# Recognizing a mixed helical surface on an Aliivibrio regulator

The target, a regulator protein from Aliivibrio, presents a largely helical site where leucines and isoleucines lie among acidic and basic side chains. Covering hydrocarbon releases ordered water, but covering a charge strips away water that must be replaced by a suitable partner. A binder has to manage both on one surface.

Target sequence: MKYNQMTNNYFFRFYKCGLSVEKTAELCFKTVRQVNNWDKGSEIPPECRRLMRMYCERKLGVGDNWQGFSIVKGRLRLPTGRELEPQQILTAVALLEIESDMDKRTLTKLLKLSRAIANIKIN

Starting minibinder, 91 residues: SDNQDFTDEEYMGMSPRQQARQLHRISNGLYRDYQKYPRSEEFDRVARRFRRIYRRFMRDPQNVREILMQLVNLGLILLILLIRIRRAAQQ

Modelled complex:
Amino acid sequence: MKYNQMTNNYFFRFYKCGLSVEKTAELCFKTVRQVNNWDKGSEIPPECRRLMRMYCERKLGVGDNWQGFSIVKGRLRLPTGRELEPQQILTAVALLEIESDMDKRTLTKLLKLSRAIANIKIN
Amino acid sequence: SDNQDFTDEEYMGMSPRQQARQLHRISNGLYRDYQKYPRSEEFDRVARRFRRIYRRFMRDPQNVREILMQLVNLGLILLILLIRIRRAAQQ
């Protein structure tokens, strides 16, 4: 599809929701033809638009690379069934990207605070 | 340096007052780490929020667990942004 042929519905489905035509049809109990008609400008039924938004909030991206990943109650569920909090994800990204001793020391400070949080007795 | 590397065992053995001093010291170190670097709009926005939470923690330690969780989350974001900014500047 050429850039100048993209409708608002196409942008909503593909770019905002990250859904393929096939997955949208499956999610909404519609045919691929009906979803293609939405892409061409036909009105998306309100219940389908809501389903698409709800699904994409739980799904992290387009395609098979994210199979088995989901968002459950504000946590990232891995394909192994483990659930990660945002802090754990940020820590993992920082660990992968660190290249200097200065950054290692900053991360160490953050981890010490994180461990200390578990031991804070608050009244 | 050496004094900043207390073990988890050493921390657990401290009195609550001593623990609070260590948390203030570490938080101050983070505050300093994020003041000296080149900035972007995105970094500055997150850094302003980090500094607000830092000052609330240092001034009045109510809801200490929640404040420290916010500091750690914001601090992790800032560190990732700094590394990315440094990489972009090297190209």

All structures and effects on binding here are computed, plausible estimates rather than measurements.

At the start, binder helix 4 runs from target I117, past L90 and L110, to the acidic E97, E99 and D103. Binder helices 1 and 2 and the N-terminal loop cover the flank around target K109, K112 and L113. Each trial edits the parent, meaning the best design so far, and its edits are carried forward only if they improve on it.

## The helical face and its borders

Carrying L23→F, D33→Y, M69→V and L76→A, the binder is predicted to attach far less firmly. In helix 4, L76 rests against target Q87, L90 and L110, whereas alanine hardly reaches the surface, and V69 only grazes target I117. In helix 2, F23 adds target L110, Y33 gives up polar bonds to target T106 and K109, and the pose shifts. A hollow at position 76 is a plausible cause, though no edit is isolated.

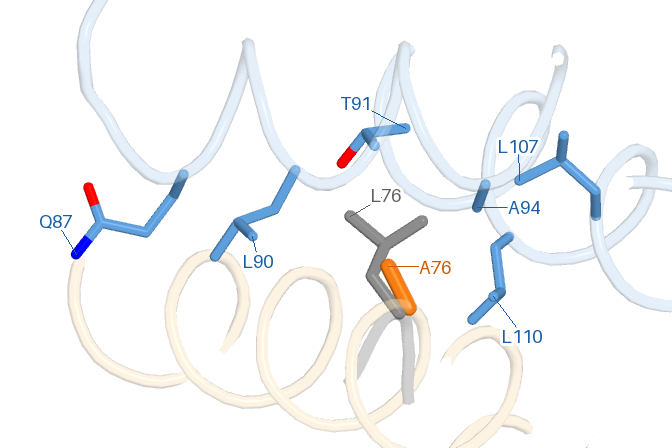
Binder L76→A near target Q87, L90 and L110, with the old side chain gray, the new one orange and target residues blue. Here and below, any dashes link polar atoms that lie close in one sampled model; the text follows the consensus of the predictions, so the two can differ.

Applied to the parent, Q4→E, G29→N, V64→P and I77→Q disfavor binding in the model. Binder N29 gains contact with target K109, while positions 4 and 64 lose their faint contacts. Q77 still lies against target L90, but sets a polar amide beside hydrocarbon. That mismatch, or proline's constraint on the helix 4 backbone, may be responsible.

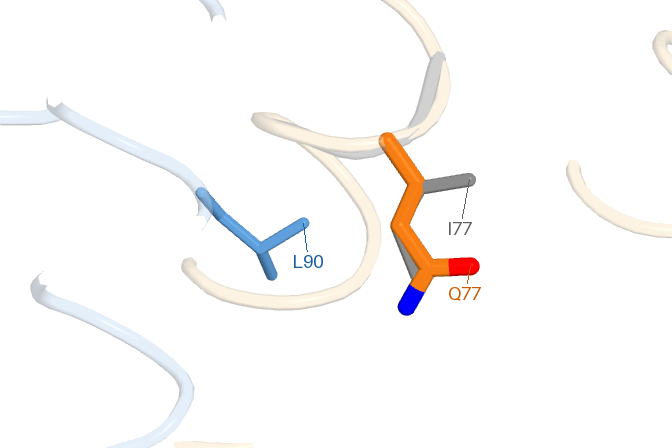
Binder I77→Q beside target L90.

For binding to the target, D8→W, I26→F, G29→Y and L79→R are predicted to be harmful. W8 lies against target R115 and A116 but cannot keep aspartate's salt bridge to R115. R79 leaves target D103 and T106 and hydrogen-bonds to the backbone of target A94. The new helix 2 rings both meet target T106 in a shifted pose, suggesting that the original fit cannot absorb so much bulk.

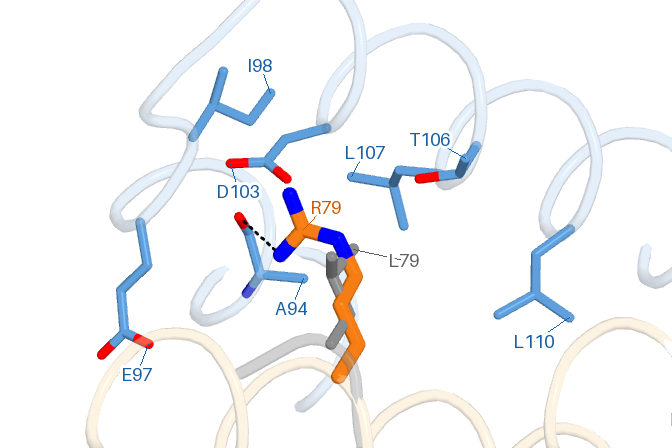
Binder L79→R among target A94, D103, T106 and L107.

With I83→Y and R84→T, the binder is expected to grip the target much worse. Tyrosine hydrogen-bonds to target E97 but abandons isoleucine's contacts with target I98 and D103, and T84 loses a light touch on E97. Further along helix 4, L76 and I77 part from target L90. The ring may be levering the helix away, at a cost that a hydrogen bond cannot repay.

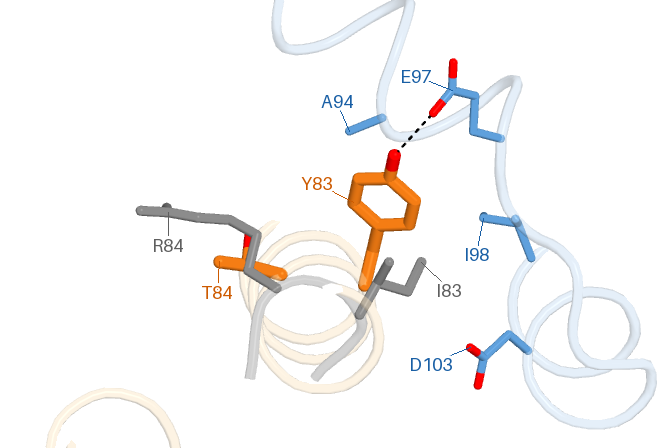
Binder I83→Y and R84→T near target A94, E97, I98 and D103.

## The N-terminal loop and the basic flank

For the N3→D and D33→I variant, the predicted affinity improves, making it the new parent. Binder N3 has no stable partner, but D3 forms a salt bridge with target K109 and a backbone hydrogen bond with target R105. I33 surrenders the bonds to target T106 and K109. As the pose shifts, binder D5 pairs with target R105, and Y11 moves from target A116 onto K112 and L113. The loop appears to take over charge pairing from helix 2, though either edit could drive the gain.

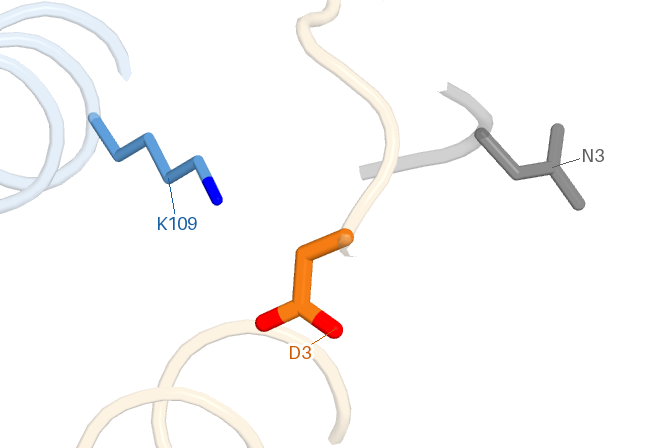
Binder N3→D near target K109, with the old binder laid onto the new pose.

## Along helix 4

For the Q62→N and N73→S variant, the modelled interface binds about the same, so the parent stays. Loop position 62 has no lasting target contact in either form. N73 leans on target L90, while the shorter serine only brushes target Q87 and L90. That contact seems dispensable when the replacement is small and neutral.

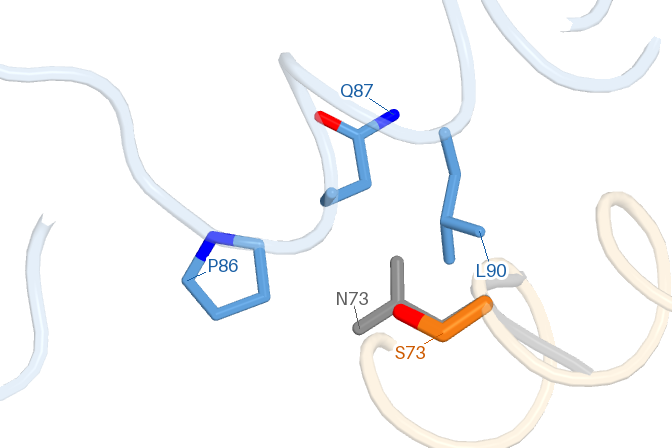
Binder N73→S near target P86, Q87 and L90.

Carrying Q19→L, H24→N, L76→I and R87→K, the binder is predicted to attach more firmly, and this variant becomes the parent. I76 keeps leucine's contacts with target L90 and L110 and adds target Q87 and L107. In helix 2, position 19 moves from target L113 to I120, while position 24 stays out of contact. Binder K87 preserves arginine's salt bridges to target E97 and E99. Better nonpolar fit with the charge pairs intact is a likely explanation, shared among the edits.

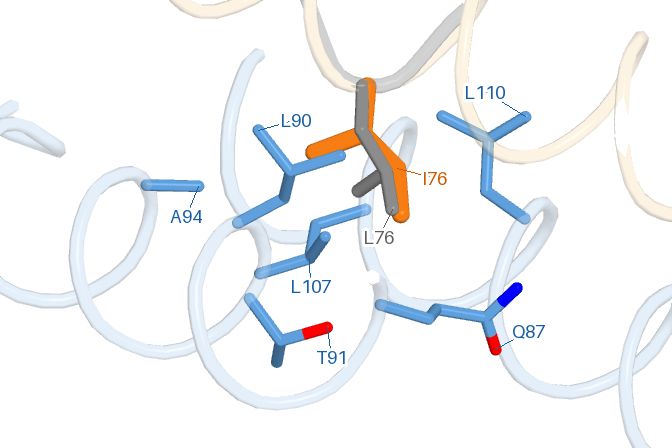
Binder L76→I among target Q87, L90, L107 and L110.

Applied to this parent, V64→W and V72→Q strongly disfavor predicted binding. W64 extends valine's contact with target I120 to I122, and Q72, still against target S114, hydrogen-bonds to the backbone of target L110. Their neighbors lose ground: binder R65 leaves target I122, and M69 leaves target S114 and A118. The larger side chains may crowd a place where the helices approach closely.

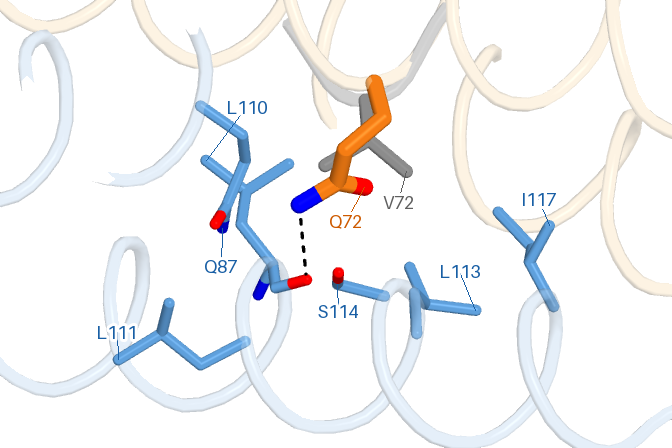
Binder V72→Q near target L110, L113, S114 and I117.

For binding to the target, I77→K and R84→L are computed to be harmful. L84 sits closer against target E97 than arginine does, but offers it no complementary charge. K77 loses isoleucine's hold on target L90, and binder I76 slips from target Q87. Together with the earlier glutamine, this suggests that position 77 prefers hydrocarbon.

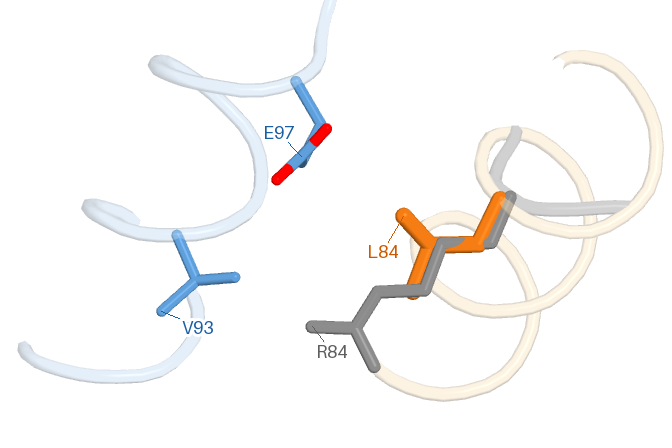
Binder R84→L beside target V93 and E97.

With L79→Q and R86→Y, the binder is expected to grip worse. Q79 retains leucine's contacts with target T106 and L107 and hydrogen-bonds to the backbone of target D103. Y86 replaces a salt bridge to that aspartate with a hydrogen bond. The new bonds probably fail to make up for a lost charge pair and a more polar covering of target L107.

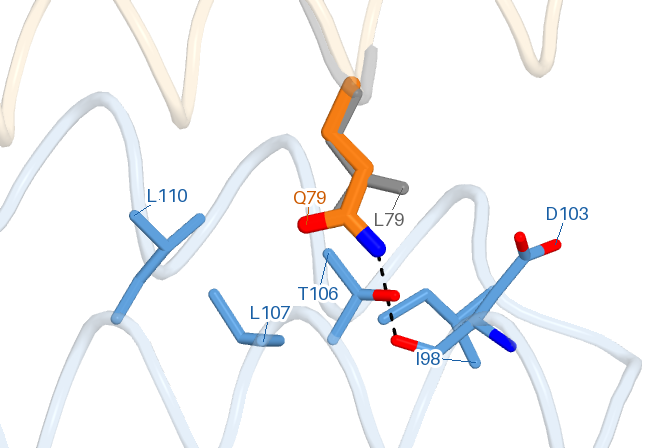
Binder L79→Q near target D103, T106 and L107.

For the Y11→W, R65→Y, I76→W and I80→R variant, the predicted affinity declines sharply. W11 keeps tyrosine's partners, and Y65 trades target I122 for I117 and K121. W76 spreads onto target T91, A94 and L111 but leaves L90, while R80 forfeits isoleucine's seat on target L90, V93 and A94. Binder D8 also loses its salt bridge to target R115. Bulk and charge in the nonpolar center are likely causes, despite tryptophan's wider reach.

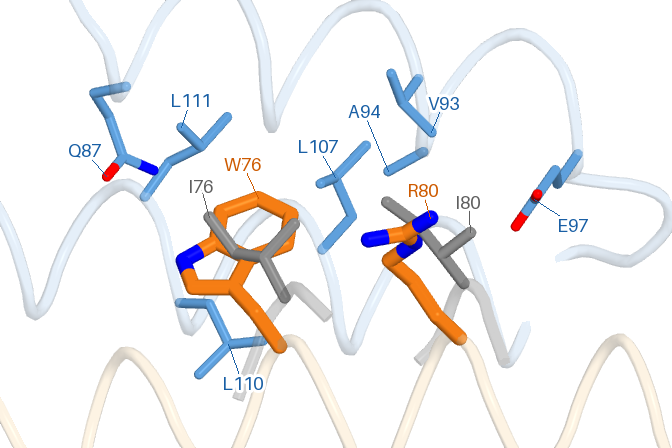
Binder I76→W and I80→R among target V93, A94, E97, L107 and L110.

## The rim and the nonpolar center

For the D5→E and M69→Q variant, the modelled interface binds much as before, and the parent is kept. E5 loses aspartate's salt bridges to target R105 and K109. Q69 gives up methionine's contact with target A118 but stays on I117 and hydrogen-bonds to target Q87 and S114. Either loss and gain cancel, or neither matters much.

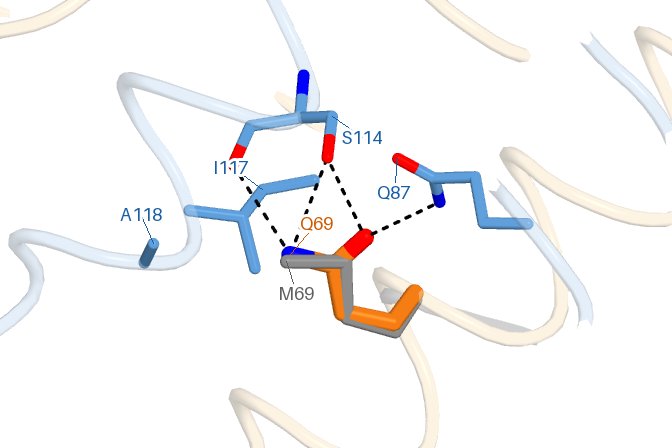
Binder M69→Q near target Q87, S114, I117 and A118.

Carrying Y11→H, L30→N, N73→D and I80→E, the binder is predicted to attach far less firmly. It cannot be placed reliably on the target, so no new contacts are available to explain the result. In the parent, Y11 covers target K112 and L113, N73 bonds to target Q87, and I80 sits on target L90, V93 and A94. Burying a carboxylate on that last patch would presumably be costly.

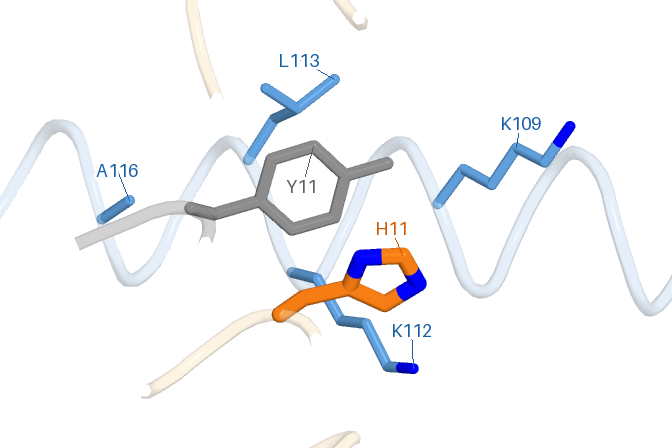
Binder Y11→H near target K112 and L113, with the variant laid onto the parent's pose.

Applied to the parent, D5→Y, Y11→W, M69→T and G75→L are roughly binding-neutral in the model and are not kept. W11 covers target K112 and L113 as tyrosine does, and L75 rests on target L110, which glycine scarcely reaches. Y5 loses the salt bridges to target R105 and K109, and T69 only skims target Q87 and I117. Added nonpolar contact may offset these losses. Tryptophan at position 11 thus looks tolerable, and an unlikely main cause of the earlier decline.

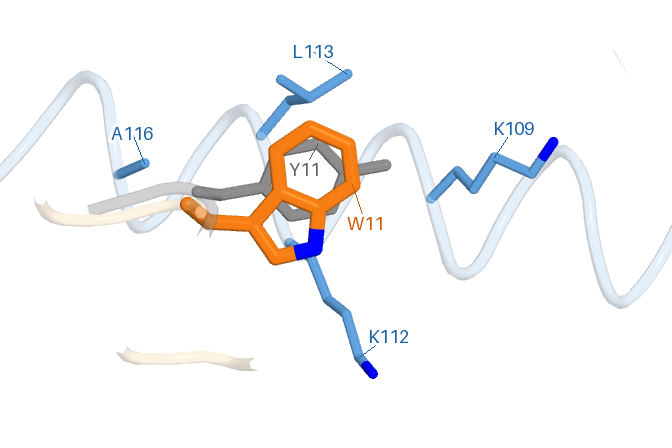
Binder Y11→W near target K109, K112, L113 and A116.

For binding to the target, I80→V and K87→N are predicted to be harmful. Valine, one carbon smaller, still meets target V93 and A94 but falls short of L90. Asparagine loses lysine's salt bridges to target E97 and E99, along with its hydrogen bond to the E97 backbone. Both edits remove interactions, and either could account for the result.

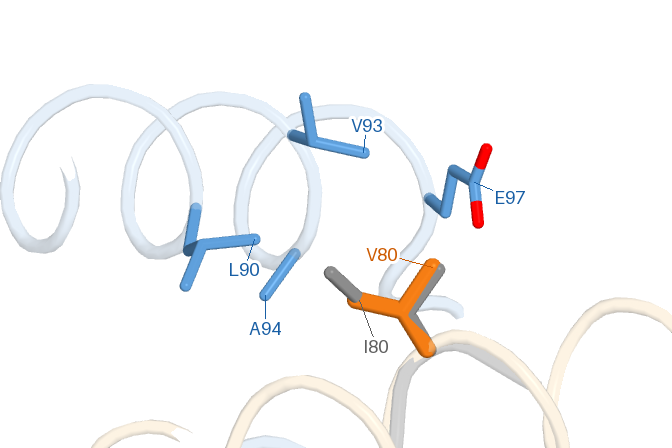
Binder I80→V near target L90, V93 and A94.

With V64→A and N73→K, the binder is expected to grip worse. A64 still touches target I120, but K73 loses asparagine's hydrogen bond to target Q87 and finds no stable partner. Binder I76 moves off target Q87 and L90 toward L95. Since serine is tolerated at position 73 in an earlier parent, lysine's length or charge, or the smaller residue at 64, seems a likelier cause than the missing bond.

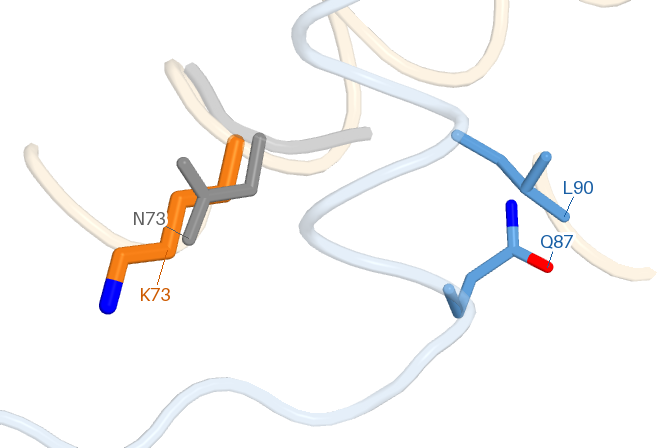
Binder N73→K beside target Q87 and L90.

For the F6→Q, R65→Y, M69→I and K87→L variant, the computed affinity declines steeply. Q6 keeps the backbone hydrogen bond to target K112, but neighboring D5 loses its salt bridges. Y65 moves onto target I117, A118 and K121, while I69 retains only I117. Binder L87 cannot pair with target E97 or E99. Charge pairing thus weakens on both the basic and acidic borders, which may explain the size of the drop.

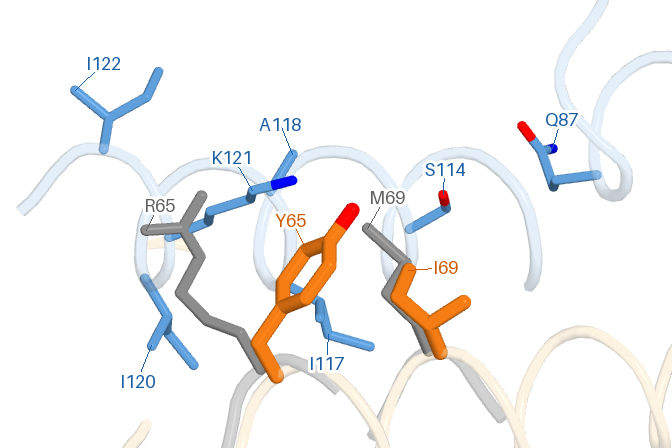
Binder R65→Y and M69→I near target S114, I117, A118, K121 and I122.

For the Q4→H, D5→H, Y11→M and R84→L variant, the modelled interface binds far worse. H4 gains a backbone hydrogen bond to target K109, but H5 touches target R105 without aspartate's salt bridges. M11 meets target K112 and L113 with no ring, L84 makes no lasting contact, and binder N73 leaves target Q87 and L90. Other variants lose D5 at little net cost, so the missing aromatic face or arginine may matter more, although the contacts do not settle this.

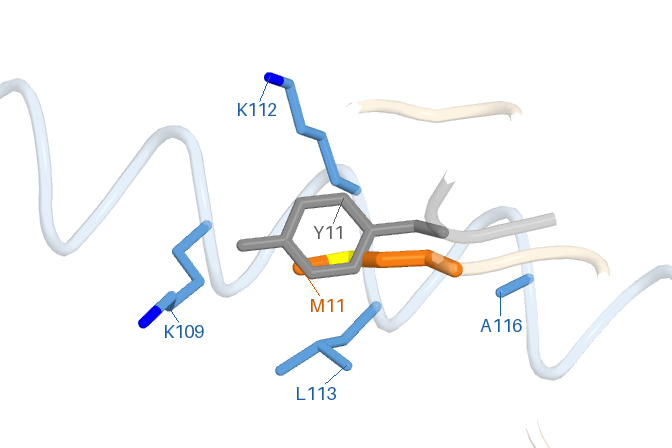
Binder Y11→M near target K109, K112, L113 and A116.

## The whole interface

The best design carries N3→D, Q19→L, H24→N, D33→I, L76→I and R87→K, and is predicted, with a confidently modelled interface, to bind far better than the start.

Final sequence: SDDQDFTDEEYMGMSPRQLARQLNRISNGLYRIYQKYPRSEEFDRVARRFRRIYRRFMRDPQNVREILMQLVNLGIILLILLIRIRKAAQQ

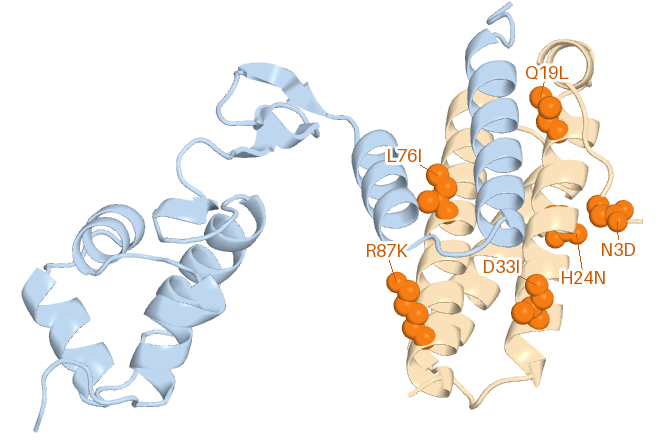
The final complex, with the target pale blue, the binder pale orange and side chains that differ from the start as orange spheres.

Because every trial combines edits, preferences at single positions remain inferences. The predictions favor a ridge of medium-sized aliphatic side chains on binder helix 4: V72, I76, I77, L79, I80 and I83, covering target L90, V93, A94, I98, L107, L110 and S114. Variants that shrink these residues, swap in aromatic rings or make them polar all fare worse, even when new hydrogen bonds appear.

Around that ridge, the predictions favor complementary charge. Binder R86 and a lysine or arginine at 87 face target D103, E97 and E99, while an acidic N-terminal segment faces target R105, K109 and R115. A large aromatic residue at binder position 11 suits target K112 and L113, and leucine at 19 reaches target I120. Binder positions 5, 69 and 73 allow some variation. The changes to avoid, in these models, are charge or excess bulk in the nonpolar center and the removal of positive charge opposite the target's acidic patch.